Fitting a nanobody to an invasion-associated locus B family protein

The target is an Invasion associated locus B family protein from Hyphomicrobiales, and the binder is a nanobody, a single antibody domain that makes most of its contacts through three loops, CDR1, CDR2 and CDR3. The site poses a mixed chemical problem. Its strands show greasy and aromatic side chains (Ile65, Phe76, Phe97, Met111, Trp143) right beside polar and charged ones (Glu80, Lys93, Gln113, Asp140), while a neighboring loop, running roughly from Ala39 to Pro53, is rich in alanine and proline. A binder has to cover the greasy part without leaving the polar groups unanswered.

All structures here are computer models, and every verdict on binding is a prediction drawn from them, not a measurement. Each mutant carries one or two replacements and is compared with the working design, meaning the best design so far. Residues are numbered straight along each chain, not by an antibody scheme.

Target sequence: MRTAPLHVLLFAASAAFATTAWAQQPKPATQPTKPAAAAPAKPAAAAPAAGSPMLLLESKDWKAITAAGQKGKICFALTEPQKMEPPTLNHGKVYFFLTTRPAESVRNEPMLQVGYTLKEGSKVVLDVDGRKFQMFTRGDSAWLDNNVEPAGLIDALKKGKKLTATGTSGRGNPTNYAFSIAGLSGALDAVAKECK
Starting nanobody, the first working design: EVQLVESGGGLVQPGGSLRLSCAASGFTSSSDFNSWVRQAPGKGLEWVSYIIQNFGIQNYADSVKGRFTISRDNSKNTLYLQMNSLRAEDTASYYCARETVSPSPHQVWGQGTLVTVSS

Predicted structure:
């Protein structure tokens, strides 16, 4: 696929000397042959960019992370599912985020990230021990509907035992994710402390 | 399996512009950390810019701020770097990289594209 880009202009400046036969035979050890150019190697791991994501805390099944944004510091509480259905599909990477952006007065904004495109126009339904919260979808992500306050969901999560999310794949297949709430309070406390 | 392929490098005069592209072959997440990193001849790696689309995060190294713009087209699964007002010190191999926001990142790199800024 990738062509080696480097082509060299050859200019040989040759002095026109008579060839002199040296008394010695050519010494094989003194004439290194350049090996064929190796295929391009993957670069070494880059140094972390300024403001790249940094772990604040692991709290059981939840993590708290901070990063720099253009308008200031941003924090995330996030978790991965304990179970994904149907188990035979490739769900890709699935995360549930609660994002805080203090400079924009956004606190604990829920977002579901999946590893596929959600069906256009479909909803994701969050369920916390029977309490349901609707999310609208866009591409591979979902956010709470405009008239749903994040505080209601956060209160339900703090009091509940289980969180599930039910969505629809682009081909119309139902998908379901079960998330642990264990460690949520610790992660939210870390976010509140870091992103005042 | 995701592969990243950069394109758009080449020879350009100082003050010129180039747009680099990084096409992903496979699904990439809108919450991934997408970055450009460069390596000038004889130097180490220098991050240039990153974007996390779903969180509205875009940052630039001071050396390129105001001249370079990172963007991502999720429908085309492609990351871009618009480079304007190029200088000789921008000469480098430019790599795109992708990793998750999570603290256990899965990192993928492209093979790079060469940008030469010379009269």
């Amino acid at each position: 696929m990738r062509t080696a880009p480097l082509h060299v202009l050859l200019f040989a400046a040759s002095a026109a000397f008579a060839t002199t036969a040296w008394a010695q035979q050519p010494k094989p050890a003194t004439q290194p042959t350049k090996p064929a150019a190796a295929a391009p190697a993957k670069p070494a791991a880059a140094a972390p960019a300024a403001g790249s994501p940094m772990l604040l805390l692991e709290s059981k099944d939840w993590k708290a992370i901070t990063a720099a944004g253009q308008k200031g510091k941003i924090c995330f509480a996030l978790t991965e599912p304990q179970k994904m259905e149907p188990p035979t599909l490739n769900h890709g990477k699935v995360y549930f985020f609660l994002t805080t952006r203090p400079a924009e007065s956004v606190r604990n904004e829920p977002m579901l990230q999946v590893g596929y495109t959600l069906k256009e126009g479909s909803k994701v339904v969050l369920d916390v021990d029977g309490r349901k919260f609707q999310m609208f979808t866009r591409g591979d992500s979902a956010w709470l509907d405009n008239n749903v306050e994040p505080a209601g969901l956060i209160d339900a999560l703090k009091k509940g035992k289980k969180l599930t999310a039910t969505g629809t794949s682009g081909r119309g297949n139902p998908t379901n994710y079960a998330f642990s709430i264990a460690g949520l309070s610790g992660a939210l406390d870390a976010v509140a402390k870091e992103c005042k | 399996e995701v592969q990243l392929v950069e394109s758009g490098g080449g020879l350009v005069q100082p003050g010129g512009s180039l747009r680099l592209s990084c096409a992903a072959s496979g699904f990439t997440s809108s919450s991934d950390f997408n970055s450009w990193v460069r390596q000038a001849p004889g130097k180490g790696l220098e991050w240039v810019s990153y974007i996390i689309q779903n969180f509205g995060i875009q940052n630039y190294a001071d050396s390129v701020k105001g001249r370079f713009t990172i963007s991502r087209d999720n429908s085309k699964n492609t990351l871009y770097l618009q480079m304007n007002s190029l200088r000789a010190e921008d000469t480098a191999s430019y790599y795109c990289a992708r990793e998750t926001v999570s603290p256990s990142p899965h990192q993928v790199w492209g093979q790079g594209t060469l940008v030469t800024v010379s009269s």

Mutant 1. In CDR1, what do Ser29 to Asn and Ser31 to Gln do together? Prediction: the mutant ranks far lower, and the working design stays. Before, Ser29 hydrogen-bonds to target Gln113, while Ser31 packs on Phe97 and Gln113 and bonds to Gln113 through both backbone and side chain. Afterward the model finds no reliable placement for either new residue. Both replacements are polar but larger than serine, so crowding is a possible reason; the pair does not show which one matters more.

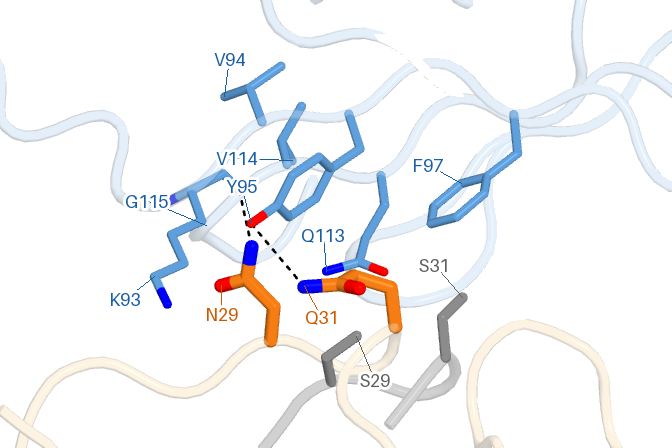
Close-up of Ser29 to Asn and Ser31 to Gln, with the old side chains gray, the new ones orange and target residues, including Phe97 and Gln113, blue. In every panel, a dashed line is a polar contact in that particular model; the text follows the consensus of the predictions, so the two can differ.

Mutant 2. What if Ser31 in CDR1 is changed alone, Ser31 to Ala? Prediction: it scores below the working design, which is kept. Serine's contacts with target Phe97 and Gln113 are no longer modeled with confidence. Alanine is small enough but has no hydroxyl to offer Gln113, which probably counts against it. Taken with the previous mutant, this suggests a position that favors a side chain both small and polar.

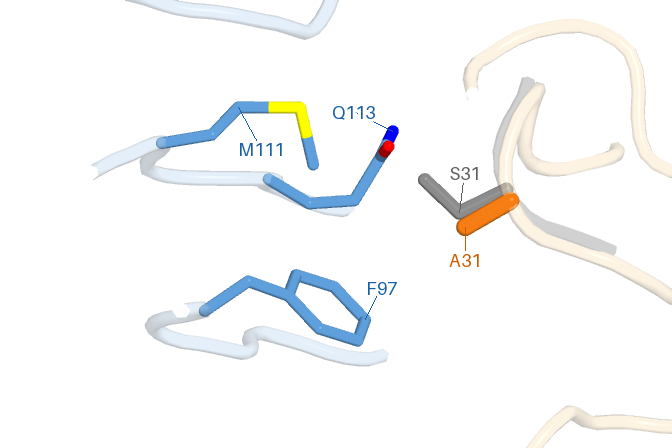
Close-up of Ser31 to Ala, with target residues Phe97, Met111 and Gln113.

Mutant 3. How does the design respond to Ser30 to Lys in CDR1 combined with Gln58 to Thr in CDR2? Prediction: the pair is computed to be strongly unfavorable, and the working design is unchanged. Ser30 starts with backbone and side-chain hydrogen bonds to target Asp140; Gln58 makes only slight contact with target Gln70. Neither new residue is placed reliably. Lysine's positive charge might have been expected to suit Asp140, so charge does not explain the result, and the two effects cannot be separated.

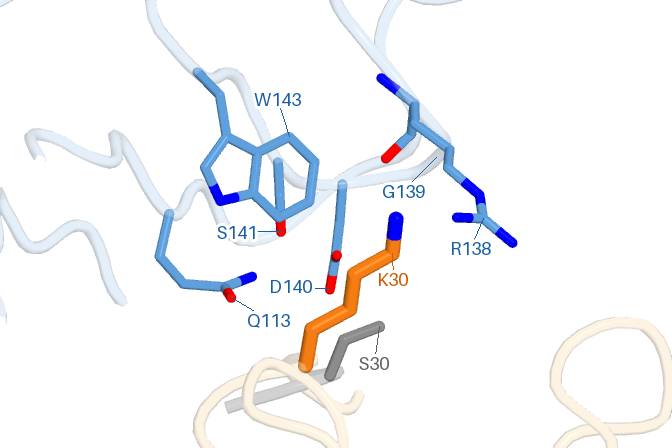
Close-up of Ser30 to Lys, laid onto the earlier design's pose, with target residues including Gln113, Asp140 and Trp143.

Mutant 4. What follows from Pro103 to Gly, in the middle of CDR3? Prediction: the mutant comes out ahead and becomes the working design. Proline packs on target Leu55 and Ile65, and glycine holds no steady contact, so the gain must come from elsewhere. The pose shifts: Val101 trades Pro53 for Phe97, and Ser102 gains a hydrogen bond to Tyr95. Glycine is more flexible than proline, which may let the loop resettle.

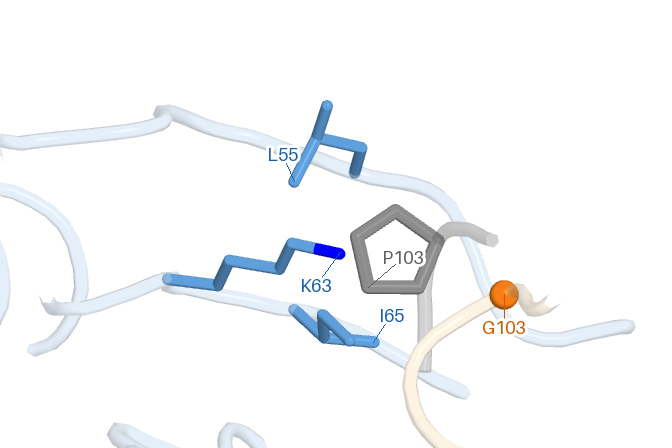
Close-up of Pro103 to Gly, with target residues Leu55, Lys63 and Ile65.

Mutant 5. What is the effect of Ile52 to Glu in CDR2 with Ser102 to Gln in CDR3? Prediction: this mutant ranks far lower, so Gly103 is carried forward without these changes. Ile52 only grazes target Pro53, whereas Ser102 packs on Tyr95, hydrogen-bonds to it, and bonds to Lys63 through its backbone. Neither replacement has a trustworthy position in the model. A charged glutamate may suit the setting of a greasy isoleucine poorly, but the pair leaves the blame undivided.

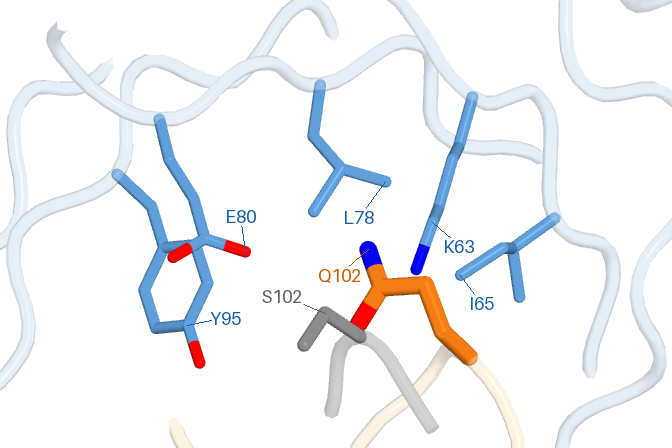
Close-up of Ser102 to Gln, laid onto the earlier design's pose, with target residues including Lys63, Glu80 and Tyr95.

Mutant 6. Can larger greasy side chains serve at two loops, with Phe27 to Trp in CDR1 and Val101 to Leu in CDR3? Prediction: the mutant is superior by the score and becomes the working design. Phe27 packs on target Gly115, Tyr116 and Asp140; Trp27 moves to Gly92 and Lys93. Val101 packs on Phe97, and Leu101 covers both Phe97 and Pro53. The pose shifts too, and Phe55 gains a backbone hydrogen bond to Arg101. Added greasy surface is a reasonable explanation for the pair, though not for either member alone.

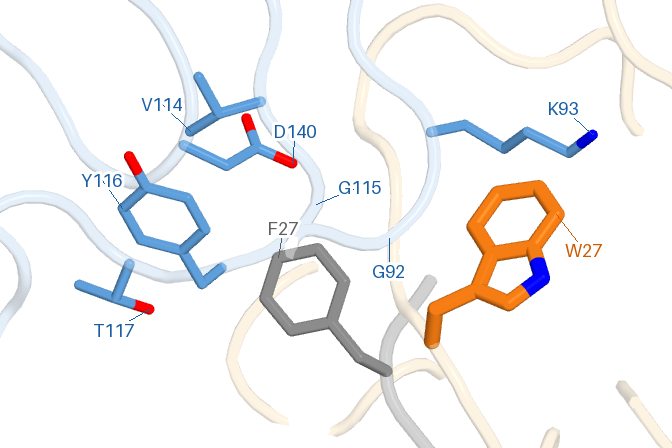
Close-up of Phe27 to Trp, with target residues including Gly92, Lys93, Gly115 and Asp140.

Mutant 7. What happens with Phe33 to Ile in CDR1 and Pro105 to Val in CDR3? Prediction: the pair scores above the working design and replaces it. Phe33 packs on target Ser52 and Pro53, while Ile33 touches Pro53 only lightly. Pro105 has no steady contact, but Val105 packs on Lys93. Nearby, Trp27 adds Gly115, Leu101 adds Ile65 and Tyr50 packs on Pro53, though Tyr50 gives up a hydrogen bond to the backbone of Ser52. The new greasy contacts may outweigh what is lost at position 33.

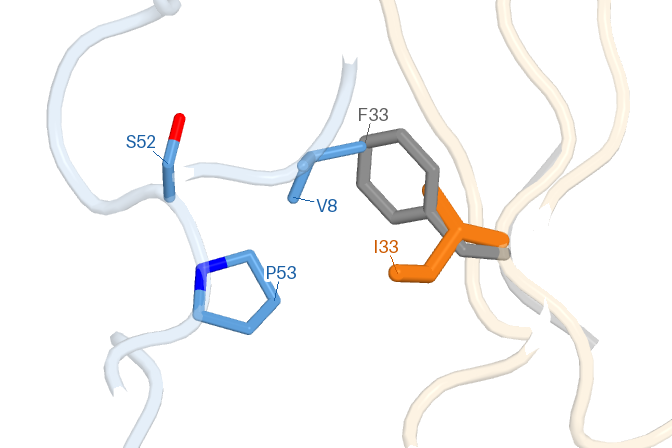
Close-up of Phe33 to Ile, with target residues Val8, Ser52 and Pro53.

Mutant 8. How do Ile57 to Lys in CDR2 and Ser102 to Phe in CDR3 fare as a pair? Prediction: they fall far behind, and the working design stands. Ile57 packs on target Ile74 and Phe76, while Ser102 bonds to Lys63 through its backbone and hydrogen-bonds to Glu80. The model gives neither new residue a dependable position. A charged lysine is a poor match for the greasy pair Ile74 and Phe76, a likely contributor, but the share owed to Phe102 is unknown.

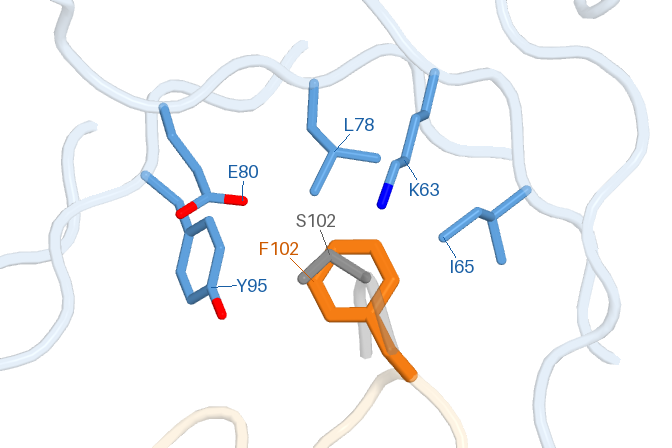
Close-up of Ser102 to Phe, with target residues including Lys63, Glu80 and Tyr95.

Mutant 9. Do two hydroxyl groups matter, as tested by Tyr50 to Phe in CDR2 and Ser104 to Ala in CDR3? Prediction: the mutant ranks level with the working design, which is retained. Tyr50 packs on target Ala49, Ser52 and Pro53 and hydrogen-bonds to the backbone of Gly51; Phe50 loses that bond but keeps the packing and adds Gly51. Ser104 gives up its hydrogen bond to Glu80, and Ala104 makes only faint contact. The retained aromatic ring may explain why so little changes.

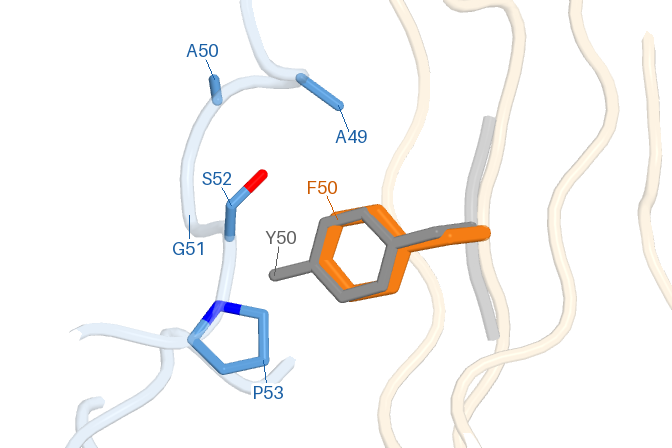
Close-up of Tyr50 to Phe, with target residues Ala49, Ala50, Gly51, Ser52 and Pro53.

Mutant 10. What do Glu99 to Leu and Gln107 to Tyr, both in CDR3, bring? Prediction: no real difference in rank, so the working design remains. Glu99 has no steady contact and Gln107 only brushes target Lys42. Leu99 packs on Pro53, and Tyr107 packs on Pro48 and hydrogen-bonds to the backbone of Pro53. These look like gains, yet the whole pose is different, and the listed contacts do not explain why the score stays flat.

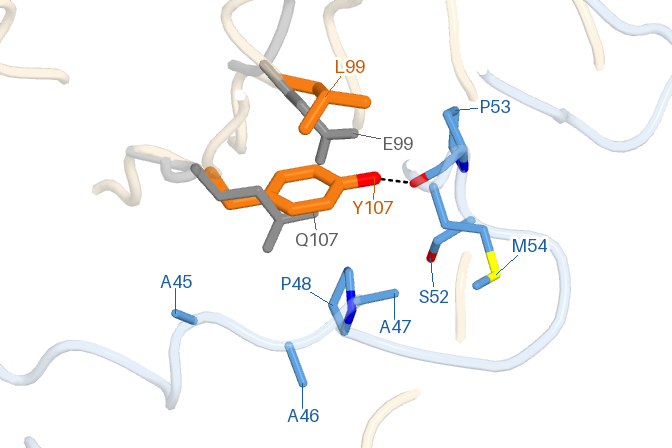
Close-up of Glu99 to Leu and Gln107 to Tyr, with the old binder laid onto the new pose and target residues including Pro48 and Pro53.

Mutant 11. What does Ile52 to Gln, in CDR2, do by itself? Prediction: it ranks far lower, and the working design is kept. Ile52 makes only slight contact with target Pro53, and Gln52 is not placed reliably. So small a contact does not account for so large a drop. Perhaps this position needs a greasy side chain for the binder's own sake, an inference that would also fit the earlier glutamate mutant.

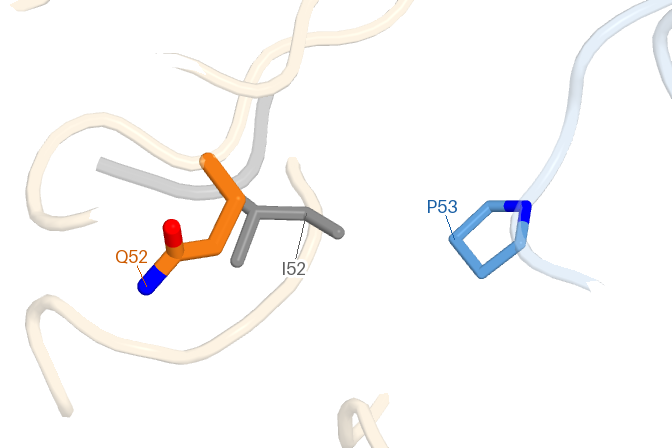
Close-up of Ile52 to Gln, with target residue Pro53.

Mutant 12. Can a smaller greasy residue stand in for an aromatic one, Phe55 to Leu in CDR2? Prediction: the mutant is inferior by the score, and Phe55 stays. Phenylalanine packs on target Phe76, Phe97, Thr99 and Met111; leucine keeps only Phe76 and Phe97, along with the backbone hydrogen bond to Arg101. The pose also shifts, costing Ser30 its backbone bond to Asp140 and Leu101 its packing on Pro53. The smaller side chain probably covers too little of this greasy patch.

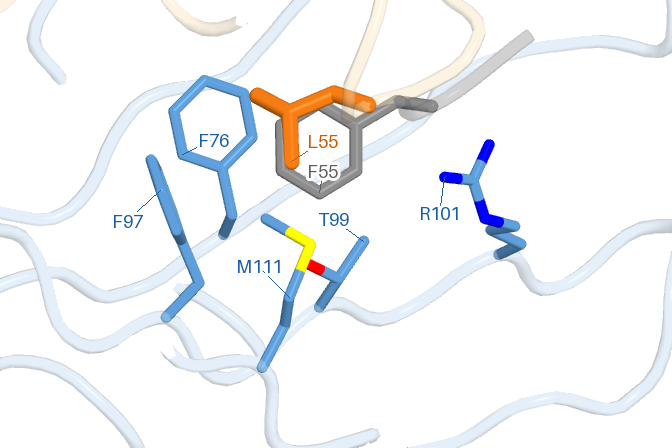
Close-up of Phe55 to Leu, with target residues Phe76, Phe97, Thr99, Arg101 and Met111.

Mutant 13. What comes of Ser30 to Tyr and Ser31 to Asn, neighbors in CDR1? Prediction: the pair is computed to be far less favorable, and the working design holds. Ser30 hydrogen-bonds to target Asp140 through backbone and side chain, and Ser31 packs on Phe97 and Gln113 and bonds to Gln113 in the same two ways. Neither replacement is modeled with confidence. Both are bulkier than serine, which may be the common difficulty, but their effects are not isolated.

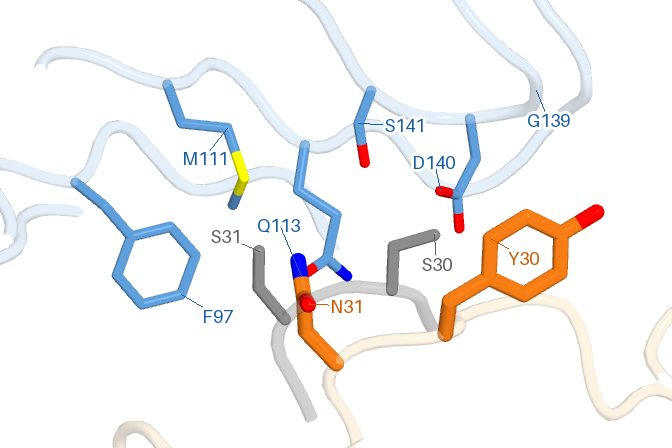
Close-up of Ser30 to Tyr and Ser31 to Asn, with target residues including Phe97, Gln113 and Asp140.

Mutant 14. What is predicted for Ser30 to Glu in CDR1 with Gly56 to Leu in CDR2? Prediction: the mutant lands far behind, leaving the working design in place. Serine's hydrogen bonds to target Asp140 give way to a glutamate whose negative charge sits near that aspartate's own. Gly56 grazes Gln70, and Leu56 merely grazes Arg101. Like-charge repulsion is a plausible cost here, but lysine at position 30 also did badly in its pair, so charge cannot be the whole account.

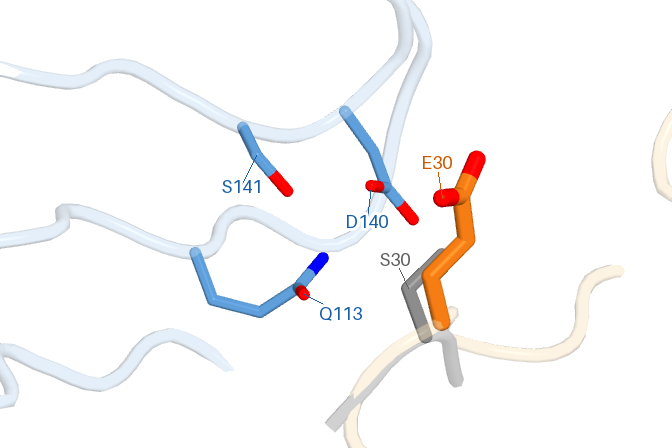
Close-up of Ser30 to Glu, with target residues Gln113, Asp140 and Ser141.

Mutant 15. How do Tyr50 to Leu and Gln58 to Gly, both in CDR2, perform? Prediction: they score far below the working design, which is unchanged. Tyr50's packing on target Ala49, Ser52 and Pro53 and its bond to the backbone of Gly51 shrink to faint contact with Ser52 and Pro53. Gln58 loses its hydrogen bonds to Gln70. The pose shifts, and Leu101 no longer packs on Ile65. Loss of the aromatic ring may contribute, since phenylalanine held its ground at position 50, but Gly58 clouds the comparison.

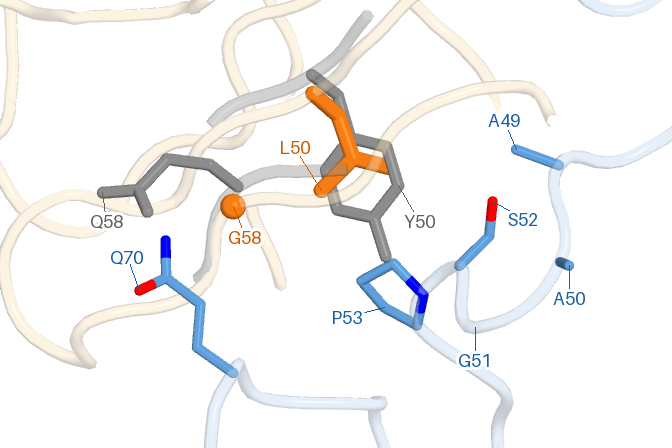
Close-up of Tyr50 to Leu and Gln58 to Gly, with target residues including Ala49, Gly51, Pro53 and Gln70.

Mutant 16. What do Ser104 to Asp and Gln107 to Tyr, both in CDR3, do together? Prediction: the mutant comes out ahead and becomes the working design. Ser104 hydrogen-bonds to target Glu80. Asp104 lies uncomfortably near that like charge, yet it forms a salt bridge with Lys93 and both packs on and hydrogen-bonds to Tyr95. Gln107 barely reaches Lys42, whereas Tyr107 packs on it. The pose shifts, and Ser102 swaps its bond to Glu80 for packing on Tyr95. Opposite charges meeting at Lys93 may help, though the pair does not isolate aspartate's share.

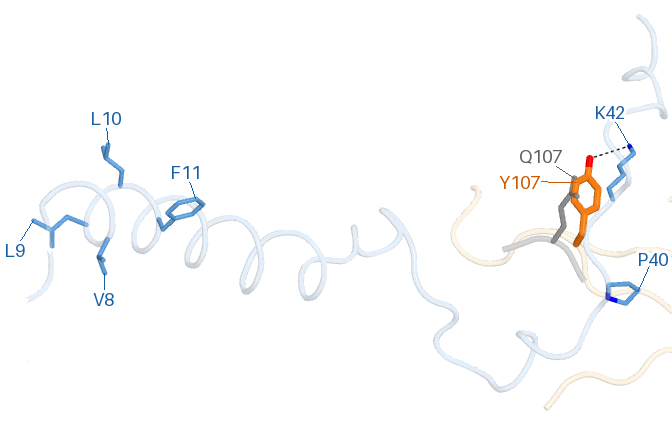
Close-up of Gln107 to Tyr, with target residues including Pro40 and Lys42.

Mutant 17. What changes with Asn54 to Ser and Gln58 to Ile, both in CDR2? Prediction: the mutant ranks lower, and the working design is kept. Asn54 packs on target Met111 and Trp143 and hydrogen-bonds to Gln113 and Ser141; Ser54 retains only the packing on Met111. Residue 58 grazes Gln70 before and after. The pose shifts, and CDR1 loses hydrogen bonds to Asp140 and Gln113. The shorter serine may reach fewer partners, but the pair leaves this unproven.

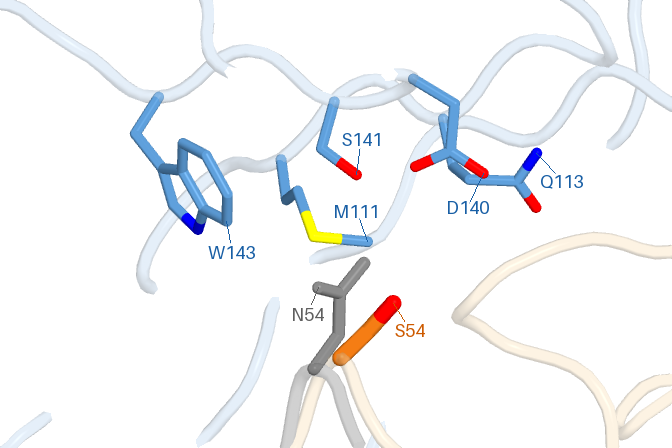
Close-up of Asn54 to Ser, with target residues including Met111, Gln113, Ser141 and Trp143.

Mutant 18. Does Asn54 to Ser in CDR2 behave differently beside Glu99 to Leu in CDR3? Prediction: the mutant scores on a par with the working design, which is retained. Asn54's packing and hydrogen bonds fade to slight contact with target Met111, Gln113, Ser141 and Trp143. Meanwhile Glu99, without steady contact before, becomes a leucine that packs on Pro53 and Ile65. The pose is different, and the new greasy contacts may offset the loss at position 54.

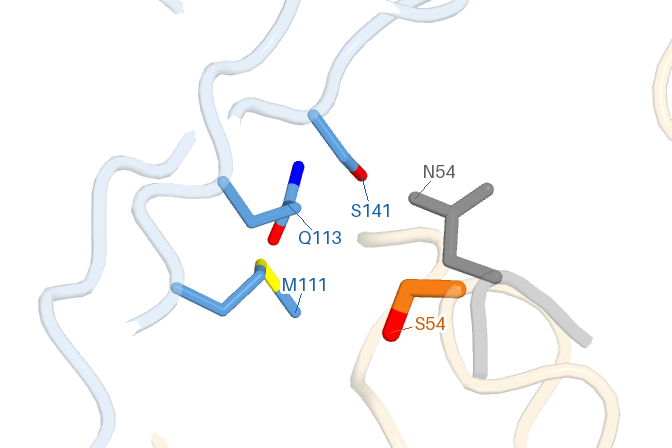
Close-up of Asn54 to Ser, with the old binder laid onto the new pose and target residues Met111, Gln113 and Ser141.

The overall best is mutant 16, which ranks far above the starting nanobody. It carries seven replacements: Phe27 to Trp, Phe33 to Ile, Val101 to Leu, Pro103 to Gly, Ser104 to Asp, Pro105 to Val and Gln107 to Tyr.

Final nanobody sequence: EVQLVESGGGLVQPGGSLRLSCAASGWTSSSDINSWVRQAPGKGLEWVSYIIQNFGIQNYADSVKGRFTISRDNSKNTLYLQMNSLRAEDTASYYCARETLSGDVHYVWGQGTLVTVSS

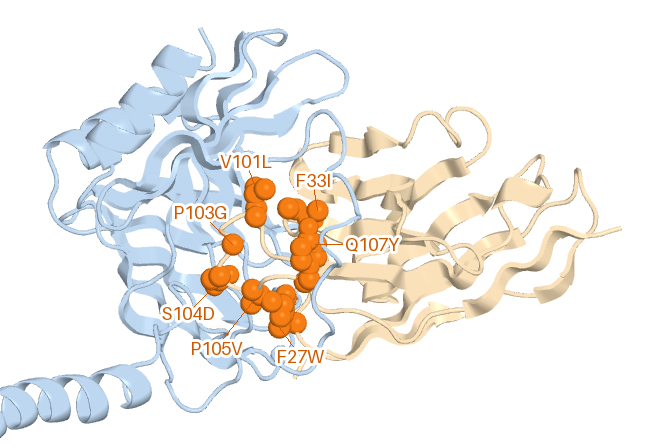
The whole final complex, with the target pale blue, the binder pale orange and the side chains that differ from the start shown as orange spheres.

What this target wants from a binder

The predictions favor a greasy center with a polar rim. Binder Phe55 covers target Phe76, Phe97, Thr99 and Met111, and the leucine result supports keeping a full aromatic ring there. Leu101 adds cover over Pro53, Ile65, Phe76 and Phe97, and Ile57 packs on Ile74 and Phe76, where a lysine is best avoided, though it was tried only in a pair. Position 50 appears to want an aromatic side chain against the loop at Ala49 to Pro53, and tyrosine's hydroxyl seems dispensable.

At the rim, the predictions favor serine at positions 30 and 31, facing Asp140 and Gln113. Every larger replacement there ranked far lower, always in a pair, and alanine alone at 31 also lost ground. Asp104 answers Lys93 and Tyr95, and Trp27 and Val105 also pack on Lys93; all three arrived in favorable pairs, so their separate worth is unknown. Asn54 makes good polar contacts, but its serine mutants gave mixed results.

Two cautions concern residues whose contacts say little. Ile52 hardly touches the target, yet a polar glutamine there is strongly unfavorable by itself, so it is better left greasy. Gly103 touches nothing steadily, yet that single replacement ranked higher, a reminder that a loop's freedom to settle may matter as much as the contacts it makes.